# Fitting a nanobody to an acidic site on a barstar domain

A patch rich in carboxylates poses a chemical problem: its charges are comfortable in water, so a binder that covers them must replace that water with well-placed polar partners. The target here, a barstar (barnase inhibitor) domain-containing protein from Chitinimonas, presents such a patch beside an exposed loop and a few hydrophobic side chains. Every structure and outcome described here is a model prediction, not an experimental result.

Target sequence: MPLIRIEFVNVSQVEDFYEQLEGQLELDYEMGHSLDAVYDVLTDTEGTIELVWHDAGFSRVALGDWFLRVMDVLNIVSTERDDLTVTLD

Starting nanobody: EVQLVESGGGVVQPGGSLRLSCAASGFDIIGYKMEWVRQAPGKGPEWVSSIRGRNGRTLYADSVKGRFTISRDNSKNTLYLQMNSLRPEDTALYYCARGKGYFDFFRDNPYDYSSQGTLVTVSS

Predicted starting complex, target first:
């Protein structure tokens, strides 16, 4: 079973999130930059996913409501699979 | 440049079939939720069907379930809607759209791009 570690660092704009996520998933196609696409790629990914969001408090302030929306996506995926963990640092 | 170009509309008798196509350029359709939407004369937009995810998960409005089939050909970057057993109430402008959506599930899912639409008329 693969272990996939995804670390977000210095996320201060919405595009930082998409670029860092896409850069760490090794997709063979271009990921959409939408919350539906985040749900799809995390749902389609096989293996154990460890996601660490460094300085999440800073990101929450910088991203505003969008931060809450992406957290909703991560929470939904976490309820649908038991091999995704999300750590806010 | 993102573009969505639909084709395949026309006039058909009740019980007939039509196949709509939506060719996409400027992005890969596999990476997005793609949708068909219709708007009947004098009515607001009505969501018809969606396809999403790497494996092409599909969802349909109750009014078309069992009669319509959404599909895509990722190698041609093209979305399709096969419409069978057409009824007069299926008469509408049909367009394809790229979903921008948020998981707070806004009732009118926002689209960042849509096609101009193709008219389907089911005449009885």
């Amino acid at each position: 079973m693969p272990l996939i570690r995804i670390e977000f660092v210095n996320v201060s704009q919405v595009e930082d999130f998409y670029e860092q996520l896409e850069g760490q998933l090794e997709l063979d196609y271009e990921m959409g930059h939408s919350l539906d696409a985040v749900y799809d790629v995390l749902t389609d990914t096989e293996g154990t996913i460890e996601l660490v969001w460094h300085d999440a408090g800073f990101s929450r302030v910088a991203l505003g409501d969008w931060f809450l929306r992406v957290m909703d996506v991560l929470n939904i995926v976490s309820t649908e699979r038991d091999d995704l963990t999300v750590t806010l640092d | 440049e993102v573009q969505l170009v639909e084709s395949g509309g026309g006039v058909v008798q009740p019980g007939g079939s039509l196949r709509l196509s939506c060719a996409a350029s400027g992005f890969d359709i596999i990476g997005y939720k793609m949708e068909w939407v219709r708007q009947a004369p004098g009515k607001g937009p009505e969501w018809v069907s969606s396809i999403r995810g790497r494996n092409g998960r599909t969802l349909y409005a109750d009014s078309v379930k069992g009669r319509f089939t959404i599909s895509r050909d990722n190698s041609k970057n093209t979305l399709y809607l096969q419409m069978n057993s057409l009824r007069p109430e299926d008469t509408a402008l049909y367009y394809c759209a790229r979903g921008k959506g948020y998981f707070d599930f806004f009732r009118d899912n926002p689209y960042d791009y849509s096609s101009q639409g193709t008219l389907v008329t089911v005449s009885s």

Numbering runs sequentially along each chain, without an antibody scheme. At the start, the binder's CDR1 lies along target residues 29 to 33, while binder Lys33, Arg52, Arg54 and Arg57 pair with target aspartates. Binder Phe103 rests on target Tyr39, Val73 and Ile76. Each variant is compared with the parent, meaning the best design so far.

## CDR2 beside target Asp44

The first variant changes binder Arg54 to Lys, and the predicted verdict is inconsequential. Lysine keeps the packing on target Tyr29 and Asp44 and the backbone hydrogen bond to Asp44, but gives up the salt bridge to target Asp28. That bridge appears to add little, and the parent stays.

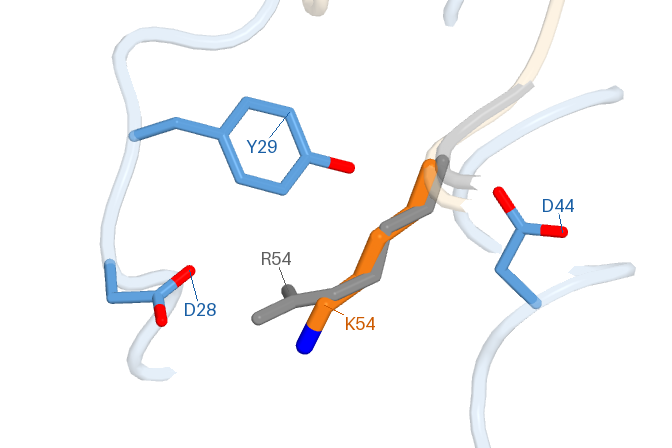
Arg54 to Lys near target Asp28, Tyr29 and Asp44, with the old side chain gray, the new one orange and target residues blue. Dashes in these pictures mark polar contacts in a single prediction; only those that persist from model to model count as bonds in the text.

For the Gly53 to Asn variant, the interface is predicted to bind worse. The glycine only grazes target Asp40 and Asp44, and with asparagine the binder has no reliable placement. The loop may need glycine's small size or backbone freedom, so Gly53 remains.

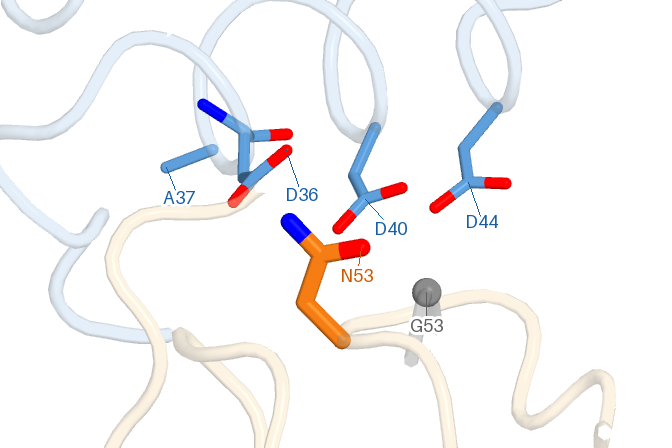
Gly53 to Asn, overlaid on the parent's pose, with target Asp36, Ala37, Asp40 and Asp44.

## Around target Tyr29 and the acidic helix

With Ile30 to Gln in CDR1, the binder ranks above the parent in predicted binding. Both side chains lie against target Tyr29, but binder Asp28 now hydrogen-bonds to the backbone of target Glu30, replacing a close approach of like charges. Backbone bonding to target Asp36 also shifts from binder Gly101 to Tyr102 and Phe103. The gain may come from this resettling, and Gln30 is carried forward.

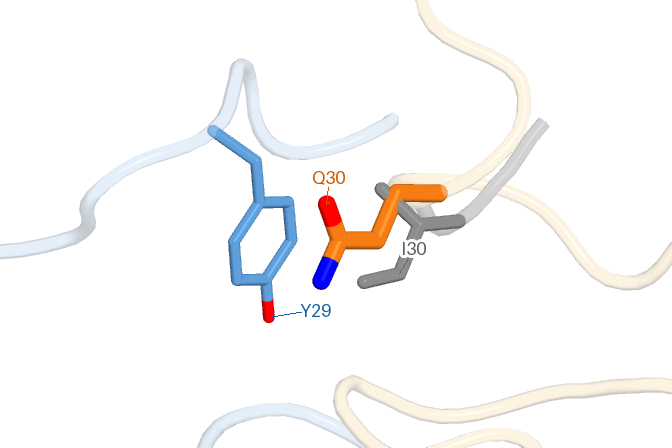
Ile30 to Gln beside target Tyr29.

It would seem that Gly101 to Pro leaves predicted affinity far lower. In this parent the glycine only brushes target Asp36, yet the proline variant yields no dependable complex. Proline restricts the backbone and removes its amide hydrogen, either of which could disturb a loop so close to a carboxylate.

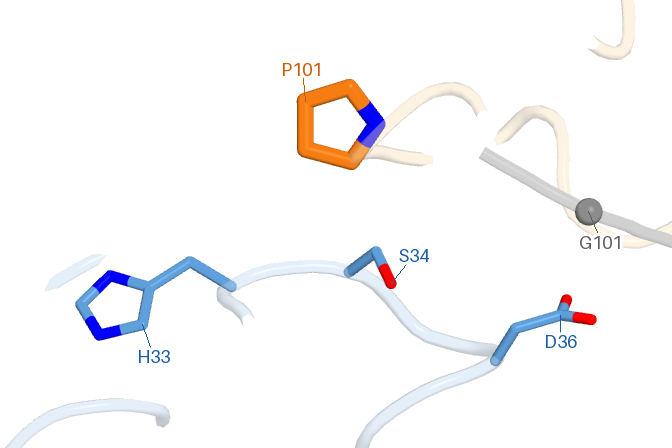
Gly101 to Pro, overlaid on the parent's pose, with target His33, Ser34 and Asp36.

Changing Arg52 to Gln in CDR2 is computed to be strongly detrimental. Arginine forms salt bridges with target Asp36 and Asp40 and lies against the latter, whereas the variant cannot be placed with confidence. A shorter, neutral amide presumably cannot serve both acids.

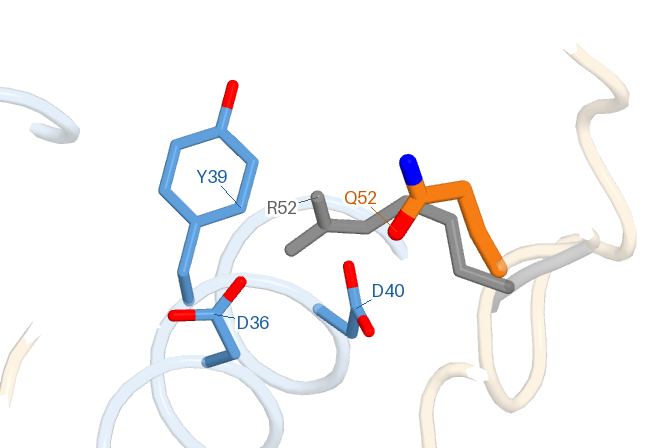
Arg52 to Gln, overlaid on the parent's pose, with target Asp36, Tyr39 and Asp40.

For the Arg54 to Gly variant, the modelled interface binds about the same. Glycine loses the bridge to target Asp28 and most contact with Tyr29 and Asp44, and bridges elsewhere to target Asp36 and Asp40 lapse. However, binder Arg52 and Asn55 now engage target Asp44, which may compensate. The parent keeps Arg54.

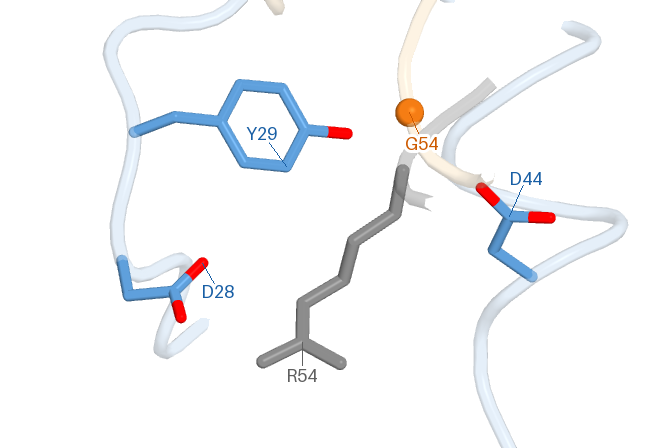
Arg54 to Gly with target Asp28, Tyr29 and Asp44.

With Lys100 to Gln, the nanobody is expected to outrank the parent as a binder. Lysine skims target Ser34 and Asp36 without forming a salt bridge, and glutamine skims only Asp36. These contacts do not explain the gain, though the result suggests that a positive charge is not automatically useful near an acidic surface. Gln100 joins the parent.

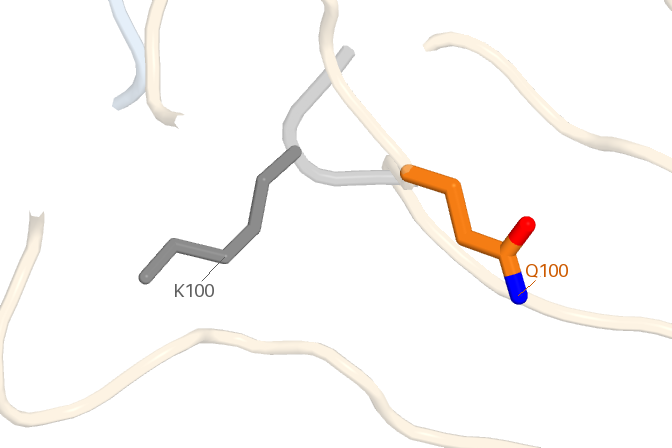
Lys100 to Gln, with no target residue close enough to be drawn.

Arg57 to Val in CDR2 appears to leave computed affinity lower. Arginine pairs with target Asp40 and Asp44, while valine makes no lasting contact. It probably lacks both the reach and the charge for this position, and Arg57 stays.

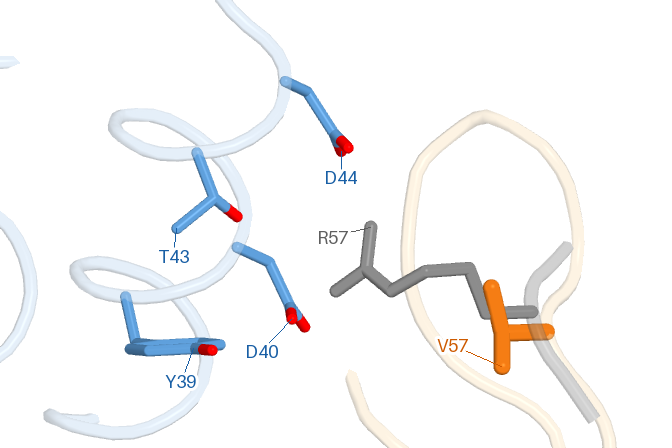
Arg57 to Val with target Tyr39, Asp40, Thr43 and Asp44.

## CDR1 along the target's loop

The predicted verdict on Gly31 to His is strongly detrimental. Binder Gly31 forms a backbone-to-backbone hydrogen bond with target Gly32, and the histidine variant has no trustworthy binding geometry. Two main chains this close probably leave little room for a ring.

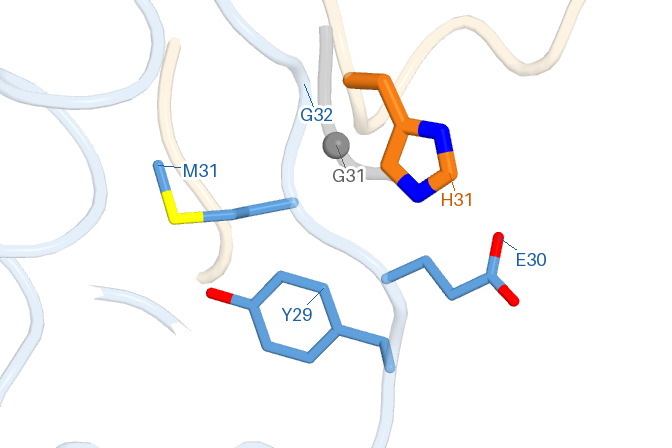
Gly31 to His with target Tyr29, Glu30, Met31 and Gly32.

For the variant combining Tyr32 to Phe with Phe106 to Ile, the interface is predicted to bind far worse. Binder Phe32 still rests on target Gly32 but loses tyrosine's hydrogen bond to the backbone of target His33. Position 106 hardly reaches target Arg69 with either side chain. The lost bond is the likelier cause, although this pair alone cannot separate the mutations.

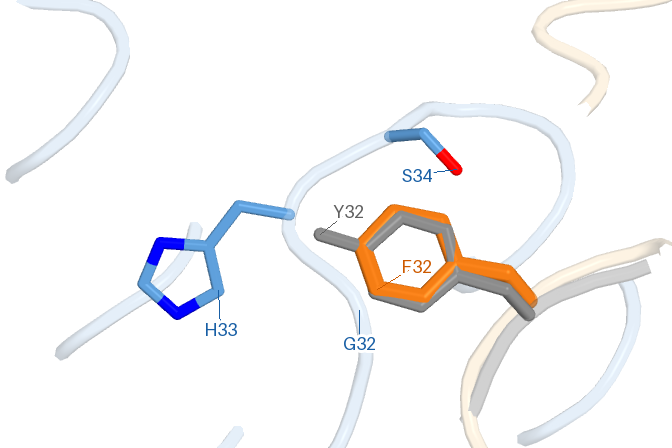
Tyr32 to Phe in the double variant, with target Gly32, His33 and Ser34.

With Tyr32 to Phe alone, the binder ranks far below the parent in modelled binding. Again the packing on target Gly32 survives and the bond to target His33 disappears. Removing one hydroxyl is thus enough for a large predicted loss, plausibly because it leaves a covered backbone group without a partner. Neither Phe32 variant is kept.

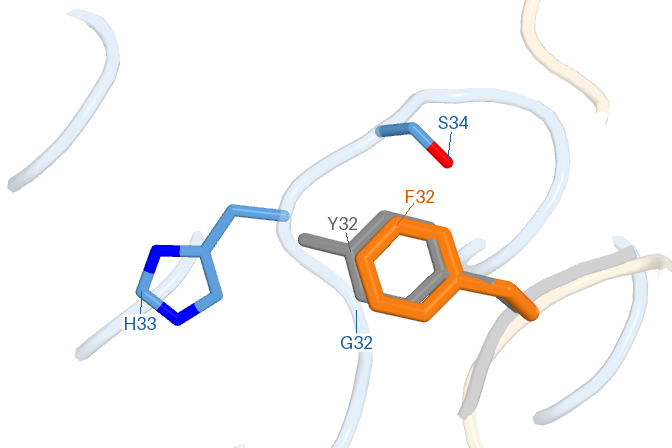
Tyr32 to Phe alone, with target Gly32, His33 and Ser34.

It would seem that Gly31 to Leu leaves predicted affinity far lower. Where glycine bonds to the backbone of target Gly32, leucine gives no convincing complex. An aliphatic side chain fares like the polar ring of histidine, which points to size or backbone shape as the constraint.

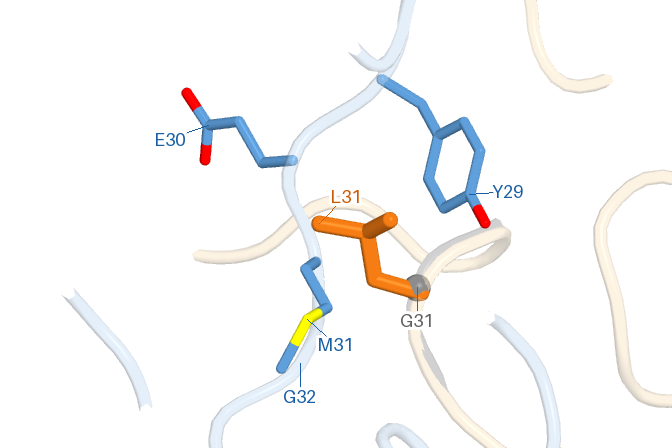
Gly31 to Leu, overlaid on the parent's pose, with target Tyr29, Glu30, Met31 and Gly32.

Pairing Lys33 to Arg with Arg107 to Asp is computed to be inconsequential. Binder Arg33 preserves the salt bridge to target Asp36, and position 107 has no steady contact before or after. Binder Phe103 loses its packing on target Asp36, and binder Asp104 its bond to the backbone of target Leu35. Either cation seems acceptable at 33, and the parent is unchanged.

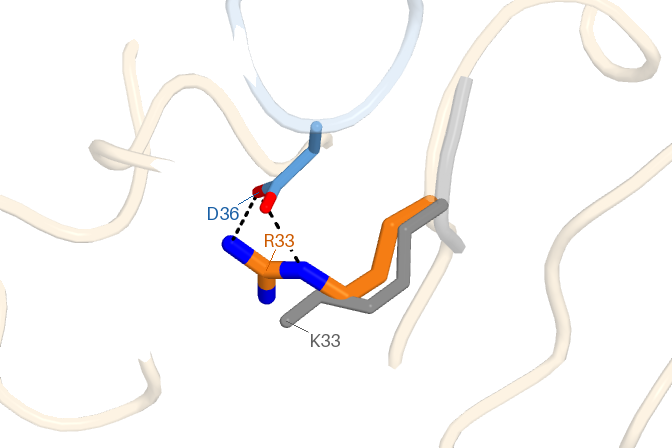
Lys33 to Arg beside target Asp36.

## The target's helices and the rim of the site

For the Phe103 to Ile variant, the interface is predicted to bind better. Phenylalanine lies against target Leu35, Asp36, Tyr39, Val73 and Ile76, with a backbone bond to Asp36, whereas isoleucine only lightly meets Asp72 and Val73. Meanwhile binder Tyr32, Lys33 and Tyr102 gain packing on target Ser34, Asp36 and Tyr39, respectively, although binder Asp104 loses its bond to target Leu35. The smaller side chain may let the rest of the interface settle closer. Ile103 is carried forward.

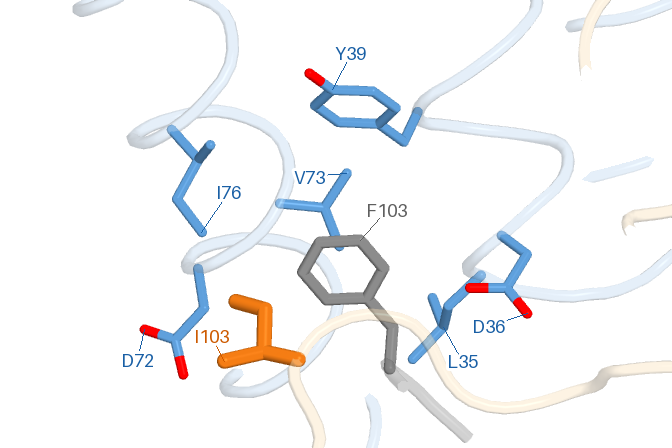
Phe103 to Ile with target Leu35, Asp36, Tyr39, Asp72, Val73 and Ile76.

With Arg52 to His, the binder falls far below the parent in predicted binding. Arginine's bridges to target Asp36 and Asp40 give way to a complex too uncertain to interpret. Histidine is short and mostly neutral, so this result and the glutamine one both suggest a need for a long cation.

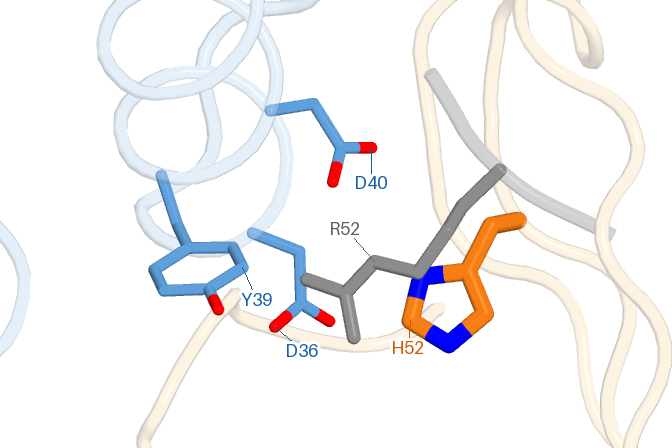
Arg52 to His, overlaid on the parent's pose, with target Asp36, Tyr39 and Asp40.

Tyr102 to Val appears to leave modelled affinity lower. Valine keeps the backbone hydrogen bond to target Asp36 but loses tyrosine's packing on target Asp36, Tyr39 and Ile76. Losing that surface with nothing in return may account for the drop, and the parent stays.

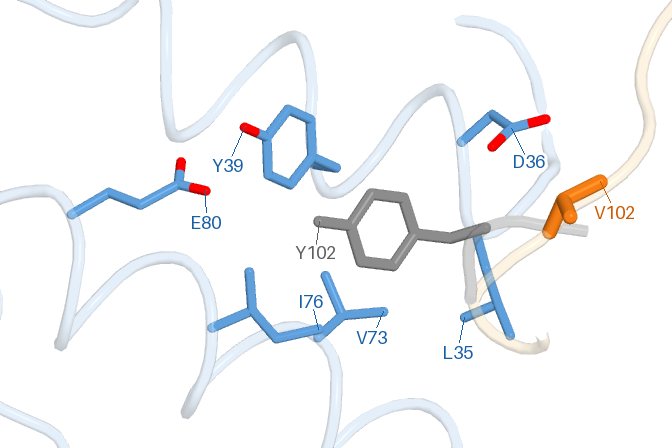
Tyr102 to Val with target Leu35, Asp36, Tyr39, Val73, Ile76 and Glu80.

The predicted verdict on binder Asp28 to Lys together with Tyr102 to Glu is beneficial. In CDR1, Lys28 still lies against target Glu30, without aspartate's bond to its backbone. Glu102 gives up tyrosine's packing and backbone bond and only grazes target Asp36, while binder Asp108 loses a salt bridge to target Arg69.

These losses do not explain a gain. A positive charge in place of a negative one beside target Glu30 could help, but neither mutation is tested alone, so neither can take the credit. Both enter the parent.

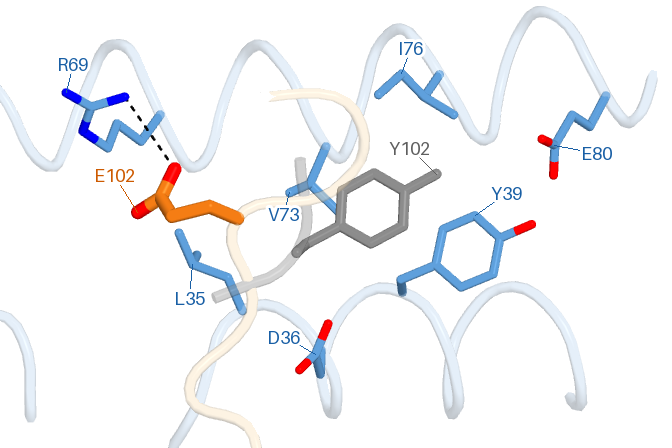
Tyr102 to Glu with target Leu35, Asp36, Tyr39, Arg69, Val73, Ile76 and Glu80.

For the Gly101 to Asp variant, the computed interface binds worse. In place of glycine's backbone bond to target Asp36, aspartate packs against target Leu35, bonds to its backbone and pairs with target Arg69. Binder Gln100 and Ile103 gain contacts too. However, binder Arg52 loses its bridge to target Asp36, and binder Tyr32 and Lys33 lose packing. The local gains seem to cost more valuable contacts elsewhere, so Gly101 remains.

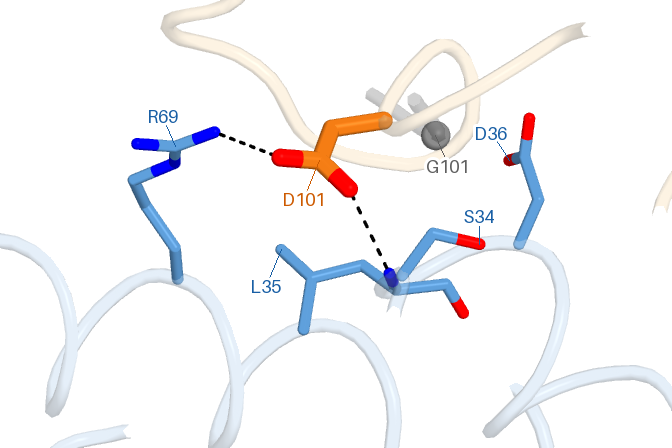
Gly101 to Asp with target Ser34, Leu35, Asp36 and Arg69.

With Gln100 to Ala, the nanobody is expected to rank below the parent as a binder. In this parent, Gln100 shares a backbone-to-backbone hydrogen bond with target Leu35, while alanine merely brushes target Ser34 and Asp36. Alanine has the same backbone groups, so glutamine's side chain may act indirectly by positioning the loop.

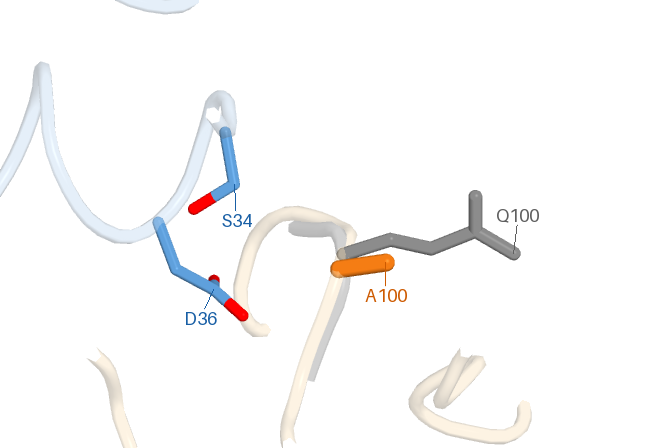
Gln100 to Ala with target Ser34 and Asp36.

## The whole interface

The best design carries Asp28 to Lys, Ile30 to Gln, Lys100 to Gln, Tyr102 to Glu and Phe103 to Ile. It ranks far above the start in predicted binding, and its interface is modelled with confidence.

Final sequence: EVQLVESGGGVVQPGGSLRLSCAASGFKIQGYKMEWVRQAPGKGPEWVSSIRGRNGRTLYADSVKGRFTISRDNSKNTLYLQMNSLRPEDTALYYCARGQGEIDFFRDNPYDYSSQGTLVTVSS

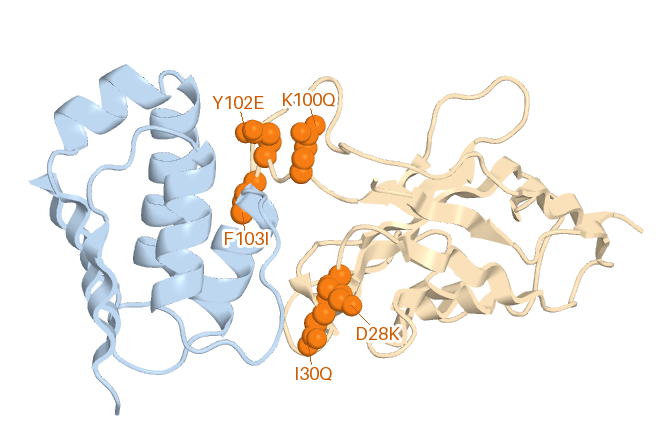
The final complex, with the target pale blue, the binder pale orange and side chains that differ from the start as orange spheres.

The predictions favor positive charges that reach particular acids: binder Arg52 for target Asp36 and Asp40, Arg57 for target Asp40 and Asp44, and lysine or arginine at 33 for target Asp36. Position 54 is more forgiving, accepting lysine or glycine. Along the target's loop, they favor binder Gly31 and Tyr32 for hydrogen bonds to the backbone, with Gln30 against target Tyr29.

Facing the helices, the preferred binder residues are glutamine at 100, glycine at 101 and isoleucine at 103. In the final model Ile103 rests on target Val73, and binder Phe105 on target Asp72. Lys28 and Glu102 are supported only as a pair.

The predictions argue against replacing the binder's glycines at 31, 53 and 101, removing the Tyr32 hydroxyl, putting shorter neutral residues at 52 or 57, and trimming to alanine at 100 or valine at 102. They favor a new contact only when it spares the salt bridges and backbone hydrogen bonds that carry the interface, or makes up for their loss.